# Mutating a minibinder against ribosome-binding factor A

The target was ribosome-binding factor A from an unclassified Parcubacteria group bacterium.

Target sequence: MKHRIDKINELIKRELGTIIERDFDFEGAMVTVLDAQTTKDLARATVVIAVYPFRKAEGVLTLLQARGRYLKGMVNKKINIRTFPDLVFKIDRGSANAERIDKLLDETMRPSRPA

Starting binder sequence: MDRFIRELREIGRRRGVDEEIIELVVERARRLSGLPPSIYERMYRFLAFILPNPEPTREEAEEGLRFMTRYLAVQLERERAAQ

Computed backbone of the complex, before any changes:
Amino acid sequence: MKHRIDKINELIKRELGTIIERDFDFEGAMVTVLDAQTTKDLARATVVIAVYPFRKAEGVLTLLQARGRYLKGMVNKKINIRTFPDLVFKIDRGSANAERIDKLLDETMRPSRPA
Amino acid sequence: MDRFIRELREIGRRRGVDEEIIELVVERARRLSGLPPSIYERMYRFLAFILPNPEPTREEAEEGLRFMTRYLAVQLERERAAQ
């Protein structure tokens, strides 16, 4: 049970991130998917995104939400489940996700050798 | 990678990014060697066209570097999950 939701979250995060970066041009902004959390009933997936520069975050959020049906369809072509959750986008506000990811990067990489 | 590092330094310096910030980004980029070429191209475009347009304040430059490190961490996580 937990494995299924966790797997769906990882697939949404990975595939949605790739699709957004490939298919969208945010003119003057760069966007990445940090996290995805799907409800147990598969009704809703909350997708946390990071945007630079942050002043463009609201415009990016509006664009992604307006294209939610397209994004849902493109991701489900890869995941292929009967009941795919509706996507709800949220902007990361320098949350624990950002700090956790930075820490993960430092801990899971092998130390660089001195040049 | 060495070519990428040289381009990263050149772009950062030309755009007025502090040396300390440039070297932090360089250090992080060296740790992430082996990512697909498309990821490095996106990082280059970020440094050349997004970060300096409009000209960043010091706070905005730091925000951009924090974003770049988060982006790189996400890409590494995706690459490991794909294995």

All structures and binding effects here were computed rather than measured, so they may be mistaken.

1. R70W/Y71F changed helix 4 of the binder, where Arg70 formed a salt bridge with target Asp92 and Tyr71 lay against target Glu21, Met30 and Thr32. The design came out far behind the starting baseline in the prediction. It could not be placed reliably on the target; losing the charge pair was a plausible cause, though the missing hydroxyl may also have mattered.

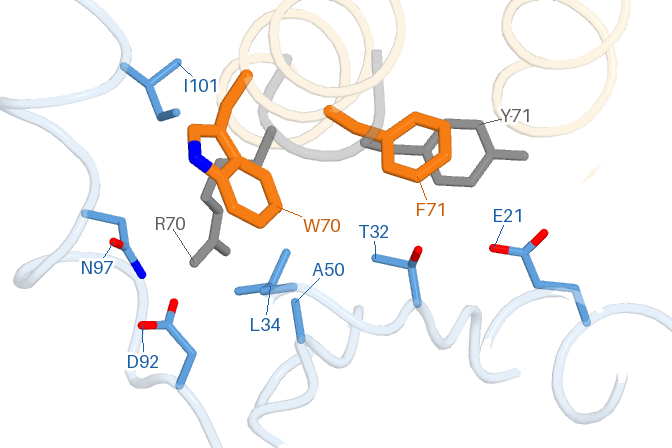
R70W/Y71F, with old side chains in gray, new ones in orange, and target residues including Glu21, Thr32 and Asp92 in blue. Throughout, dashed lines are the polar contacts of just the one model drawn; the text counts only contacts that most of the models share.

2. I50F/Y71V replaced the binder's Ile50, which touched target Ala29 and Tyr52 from helix 3, and again removed the tyrosine beside target Met30 and Thr32. The pair was predicted to weaken binding. No dependable pose emerged, so crowding by phenylalanine could not be distinguished from the shorter reach of valine.

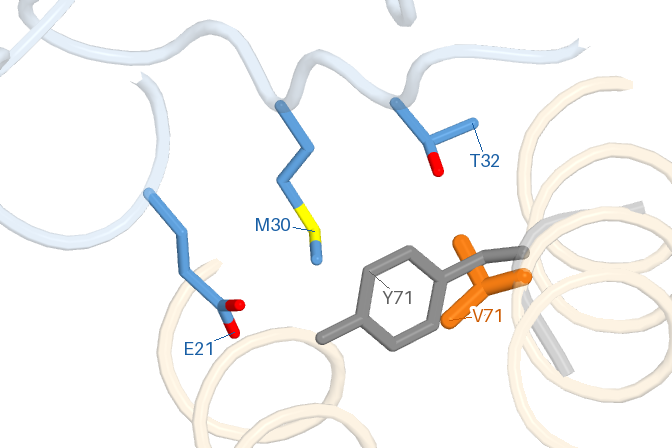
Y71V beside target Glu21, Met30 and Thr32.

3. In R42N/Q75N, asparagine replaced both Arg42, which rested on target Met30 from helix 3, and Gln75, which hydrogen-bonded to target Glu21 from helix 4. The prediction put this design far behind, with no trustworthy placement. Asparagine is shorter than either residue and less comfortable in a helix, and either property could have contributed.

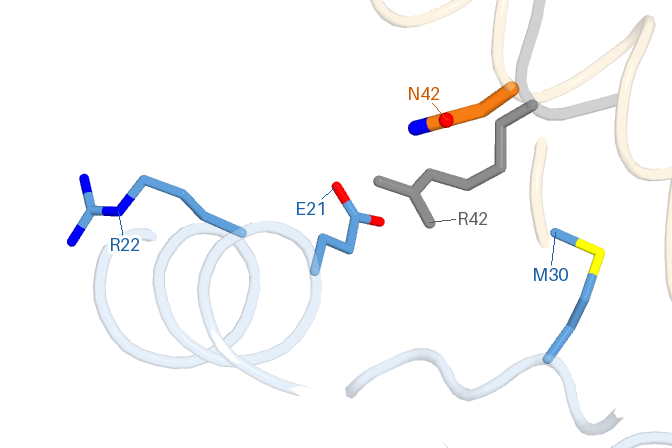
R42N with target Glu21, Arg22 and Met30.

4. E60G/E63K altered the start of helix 4. Binder Glu60 made a backbone hydrogen bond to target Tyr52, while Glu63 lay against target Tyr52 and Phe54 and hydrogen-bonded to the Phe54 backbone. Predicted binding weakened greatly, and the pose became uncertain. Lysine cannot accept a hydrogen bond as a carboxylate does, and glycine may have loosened the helix.

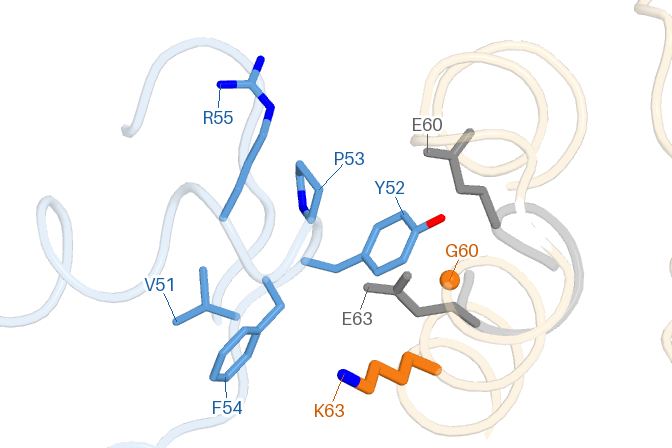
E60G/E63K alongside the target stretch from Val51 to Arg55.

5. R28Y/R45K mutated Arg28 in helix 2, which only grazed target Asp102 and Leu105, and Arg45 in helix 3, which had no lasting target contact. This design came out ahead in the prediction and became the baseline. Tyr28 packed against target Ile101 and Leu105, while Lys45 stayed unengaged. The binder shifted, bringing its Arg31 onto target Asp102 and Leu105 and its Glu62 onto Ile101, as its Tyr71 left Met30. An aromatic ring probably suited that hydrophobic helix face, although the mutations were not tested separately.

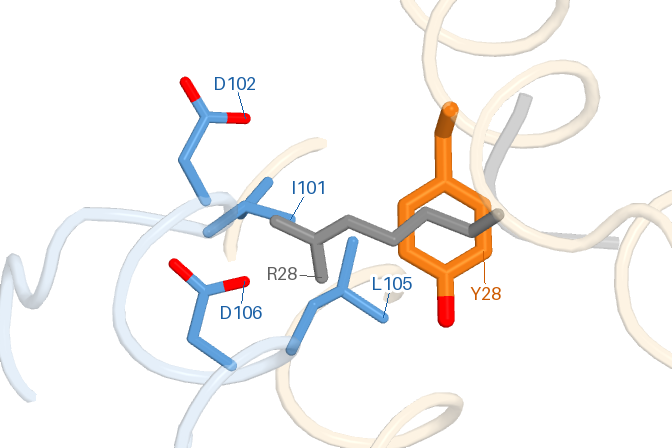
R28Y with target Ile101, Asp102, Leu105 and Asp106.

6. L35V/F46G trimmed Leu35, a binder loop residue touching target Met109, and Phe46, which sat on target Met30 from helix 3. The mutations were predicted to strengthen binding and were carried forward. Val35 still reached Met109, whereas Gly46 hardly met Met30. These contacts did not explain the gain.

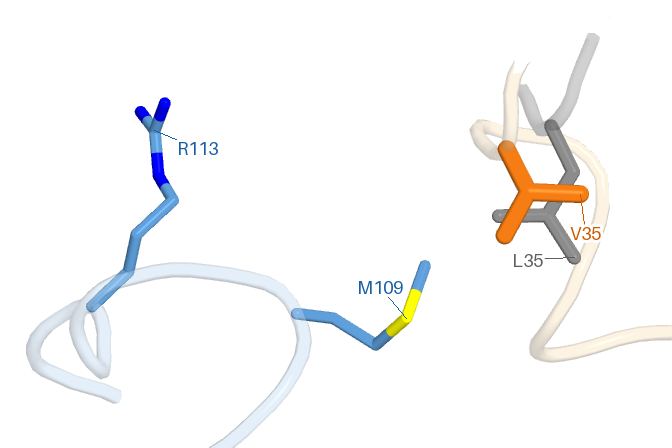
L35V near target Met109 and Arg113.

7. E63F/R78L made two helix 4 positions hydrophobic: Glu63, which held the target's Tyr52–Phe54 segment, and Arg78, which paired with target Glu21. The design fell far behind the baseline in the prediction. Neither new side chain found a steady partner, and the backbone bond from binder Glu60 to target Tyr52 was among the contacts lost elsewhere. The original polar interactions probably helped hold the helix in register.

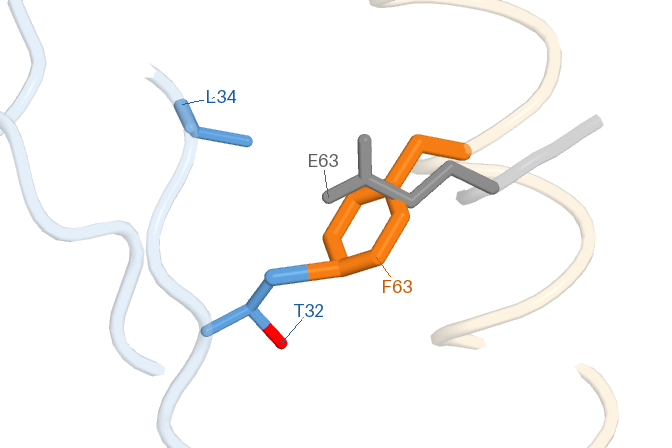
E63F with target Thr32 and Leu34, the old binder superimposed on the new pose.

8. P52L/A73F replaced Pro52 in helix 3, which made no consistent target contact, and Ala73 in helix 4, which just brushed target Thr108. Predicted binding strengthened, making this the new baseline. Phe73 packed against Thr108, and binder Met68 and Leu72 gained contacts with target Met30 and Thr108, respectively. Leu52 remained without a steady partner. The larger ring may have filled spare room, or removing proline may have steadied helix 3.

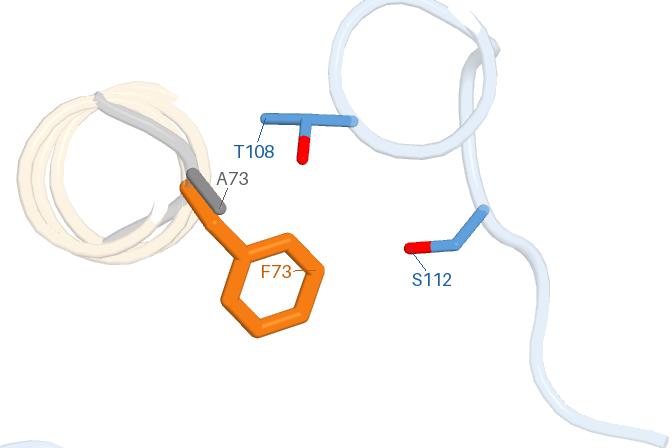
A73F beside target Thr108 and Ser112.

9. L65D/F67P changed the middle of helix 4. Binder Leu65 touched target Ile101, and Phe67 covered the target strands at Met30–Thr32 and Ala50–Tyr52, with a backbone hydrogen bond to Ser95. The pair was predicted to weaken binding sharply, and no reliable complex emerged. Proline removed the ring and probably disrupted the helix, while aspartate put a charge at a hydrophobic contact.

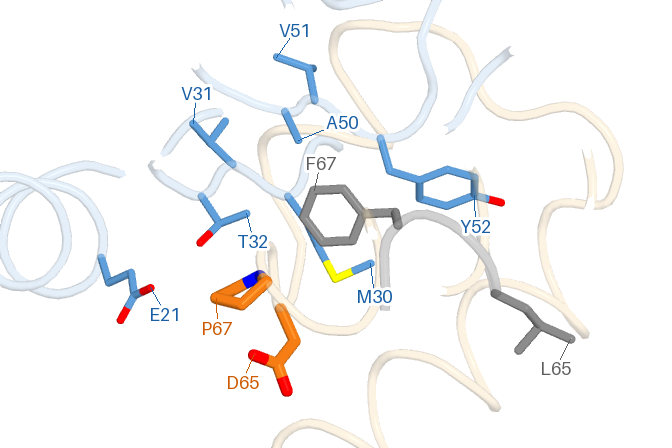
L65D/F67P overlaid on the earlier pose, with target Met30–Thr32 and Ala50–Tyr52.

10. E63M/L65H exchanged the binder glutamate bonded to the target's Phe54 backbone and the leucine resting on target Ile101. In the prediction it came out far behind, without a convincing pose. Like lysine and phenylalanine before it, methionine lacked the carboxylate that position 63 seemed to need, though the more polar histidine may have shared the blame.

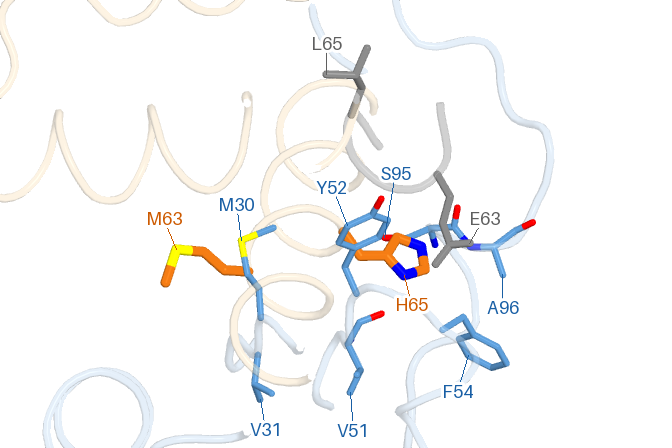
E63M/L65H overlaid on the earlier pose, with target residues including Met30, Tyr52 and Phe54.

11. F67Y/R70Y added a hydroxyl to the binder ring covering the target strands and replaced Arg70, which in this baseline touched target Leu34 as well as pairing with Asp92. The design came out behind in the prediction. Tyr67 kept the strand packing and hydrogen-bonded to target Thr32 and the Val31 backbone, but lost the bond to Ser95. Tyr70 kept only Leu34. The new hydrogen bonds apparently did not repay the lost interactions or the cost of burying a hydroxyl.

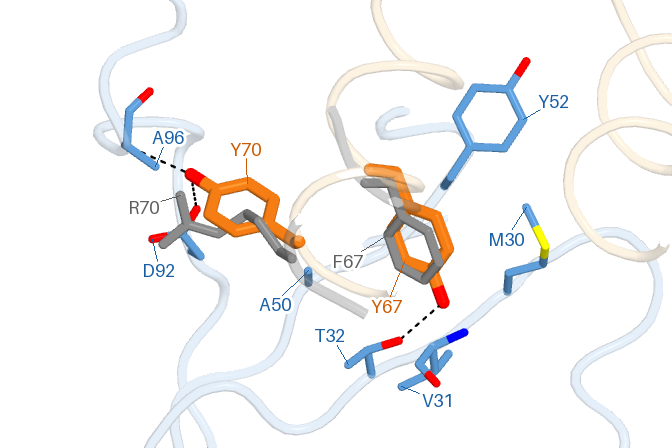
F67Y/R70Y among target Met30, Val31, Thr32, Tyr52 and Asp92.

12. E60F/R70E replaced the binder's salt-bridge partners for target Arg55 and Asp92, respectively. The mutations were predicted to weaken binding. Phe60 retained the backbone bond to target Tyr52 without the salt bridge. Glu70 touched target Leu34 and Ile101 but placed its negative charge near Asp92. That repulsion may have driven the accompanying shift in pose, which took binder Tyr28 off Ile101.

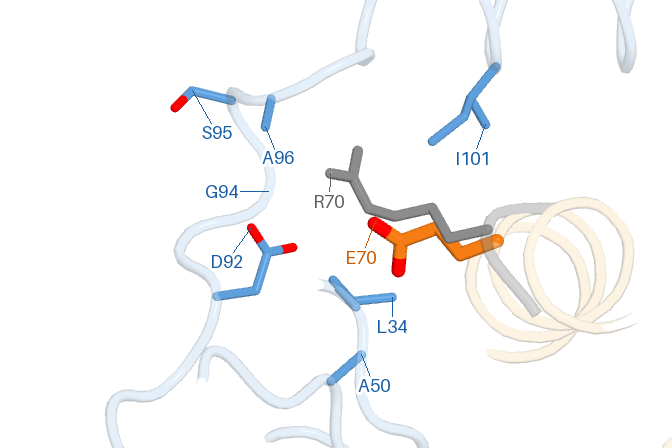
R70E with target Leu34, Asp92 and Ile101.

13. G46A/L76H changed two marginal binder contacts, Gly46 in helix 3 near target Met30 and Leu76 in helix 4 near target Thr108. The prediction placed the design far behind. Both new side chains packed against those neighbors, but binder Arg31 lost its salt bridge to target Asp106, and binder Glu62 and Leu65 left Ile101. The local gains may have come at the expense of the grip on the target helix.

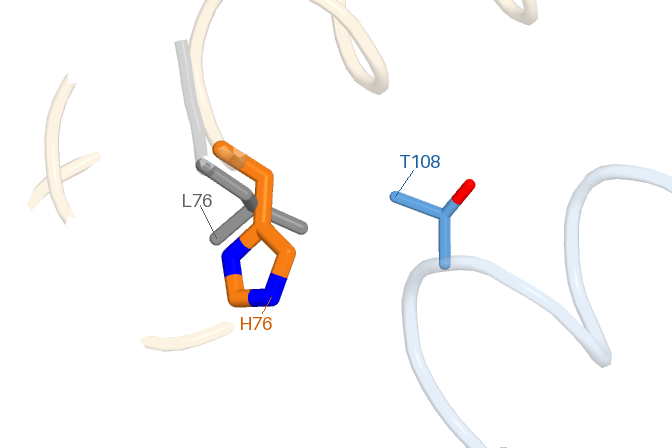
L76H next to target Thr108.

14. F49K/R70I removed a helix 3 ring that spanned target Gly28, Ala29, Met30 and Tyr52, along with the arginine that met target Leu34 and Asp92. Predicted binding weakened. Lys49 retained only Met30, and Ile70 touched target Ile101 instead of the arginine's partners. Reduced aromatic packing and the missing salt bridge were both likely costs.

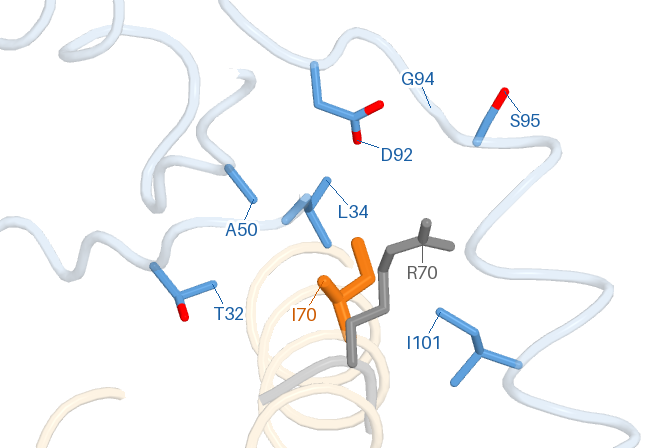
R70I with target residues including Leu34, Asp92 and Ile101.

15. E60D/E77G acted on opposite ends of helix 4, where Glu60 paired with target Arg55 and Glu77 with target Lys13. The design came out about level in the prediction, and the baseline was retained. Both salt bridges disappeared, while Asp60 preserved the backbone bond to target Tyr52. These charge pairs seemed to contribute little, as is common for salt bridges exposed to water.

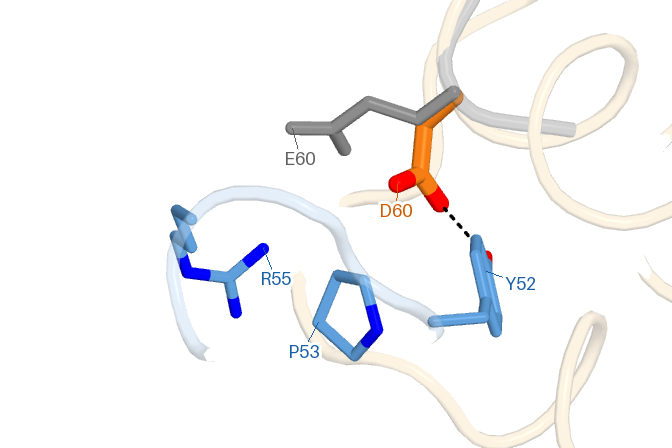
E60D beside target Tyr52, Pro53 and Arg55.

16. E62W/Q75Y put aromatic residues into helix 4, where Glu62 touched target Ile101 and Gln75 now only skimmed target Glu21. The design came out behind in the prediction. Trp62 packed against target Leu105, Asp106 and Met109, and Tyr75 hydrogen-bonded to Glu21. However, the pose shifted, pulling binder Tyr28 off Ile101 and binder Arg31 off Asp102 and Leu105. The bulky indole probably competed for a surface the binder already used well.

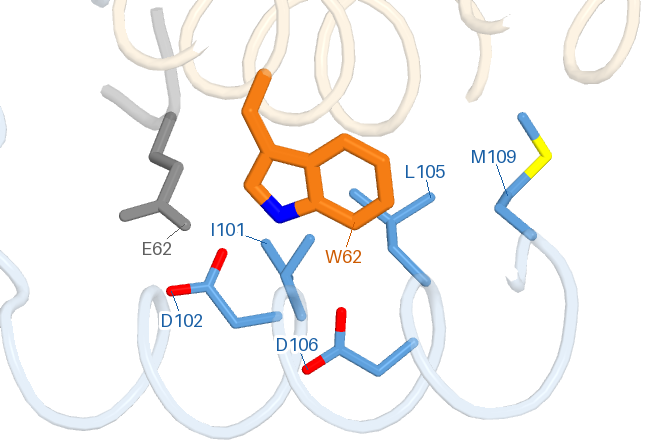
E62W with target Ile101, Asp102, Leu105, Asp106 and Met109.

The best overall was design 8, which carried R28Y/L35V/R45K/F46G/P52L/A73F. It came out far ahead of the starting binder in the prediction, with a confidently modelled interface.

Final binder sequence: MDRFIRELREIGRRRGVDEEIIELVVEYARRLSGVPPSIYERMYKGLAFILLNPEPTREEAEEGLRFMTRYLFVQLERERAAQ

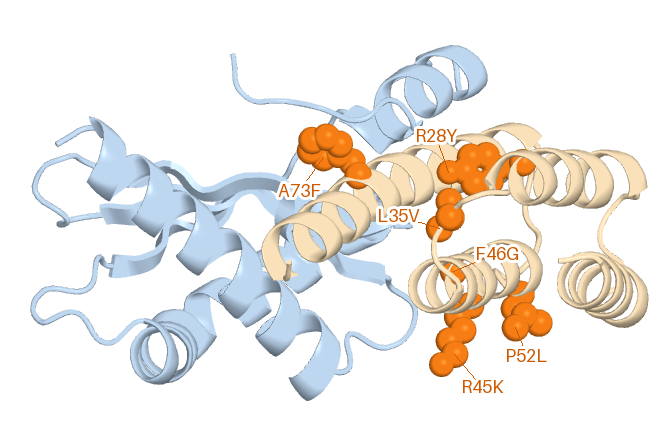
The final complex, with the target in pale blue, the binder in pale orange, and side chains that differ from the start as orange spheres.

The predictions favored a binder that covered two hydrophobic surfaces. Binder Phe49 and Phe67 lay on the target strands around Met30 and Tyr52. Binder Tyr28, Val35, Leu65, Leu72 and Phe73 supplied aromatic or aliphatic packing along the target helix from Ile101 to Met109. Among polar residues, the predictions favored glutamate at binder position 63 for the target's Phe54 backbone and arginine at 70 for target Asp92. Every design replacing either fell behind, though always with a second mutation present. Binder Arg31, Arg78 and the untested Arg66 added polar contacts with target Asp106, Glu21 and the backbone around Ser95, respectively, whereas the salt bridges from binder positions 60 and 77 appeared dispensable.

The changes to avoid, on these paired comparisons, were proline within helix 4, polar residues at binder positions 49 and 65, a negative charge facing target Asp92, and added bulk that gained local contacts while displacing the binder from target Ile101.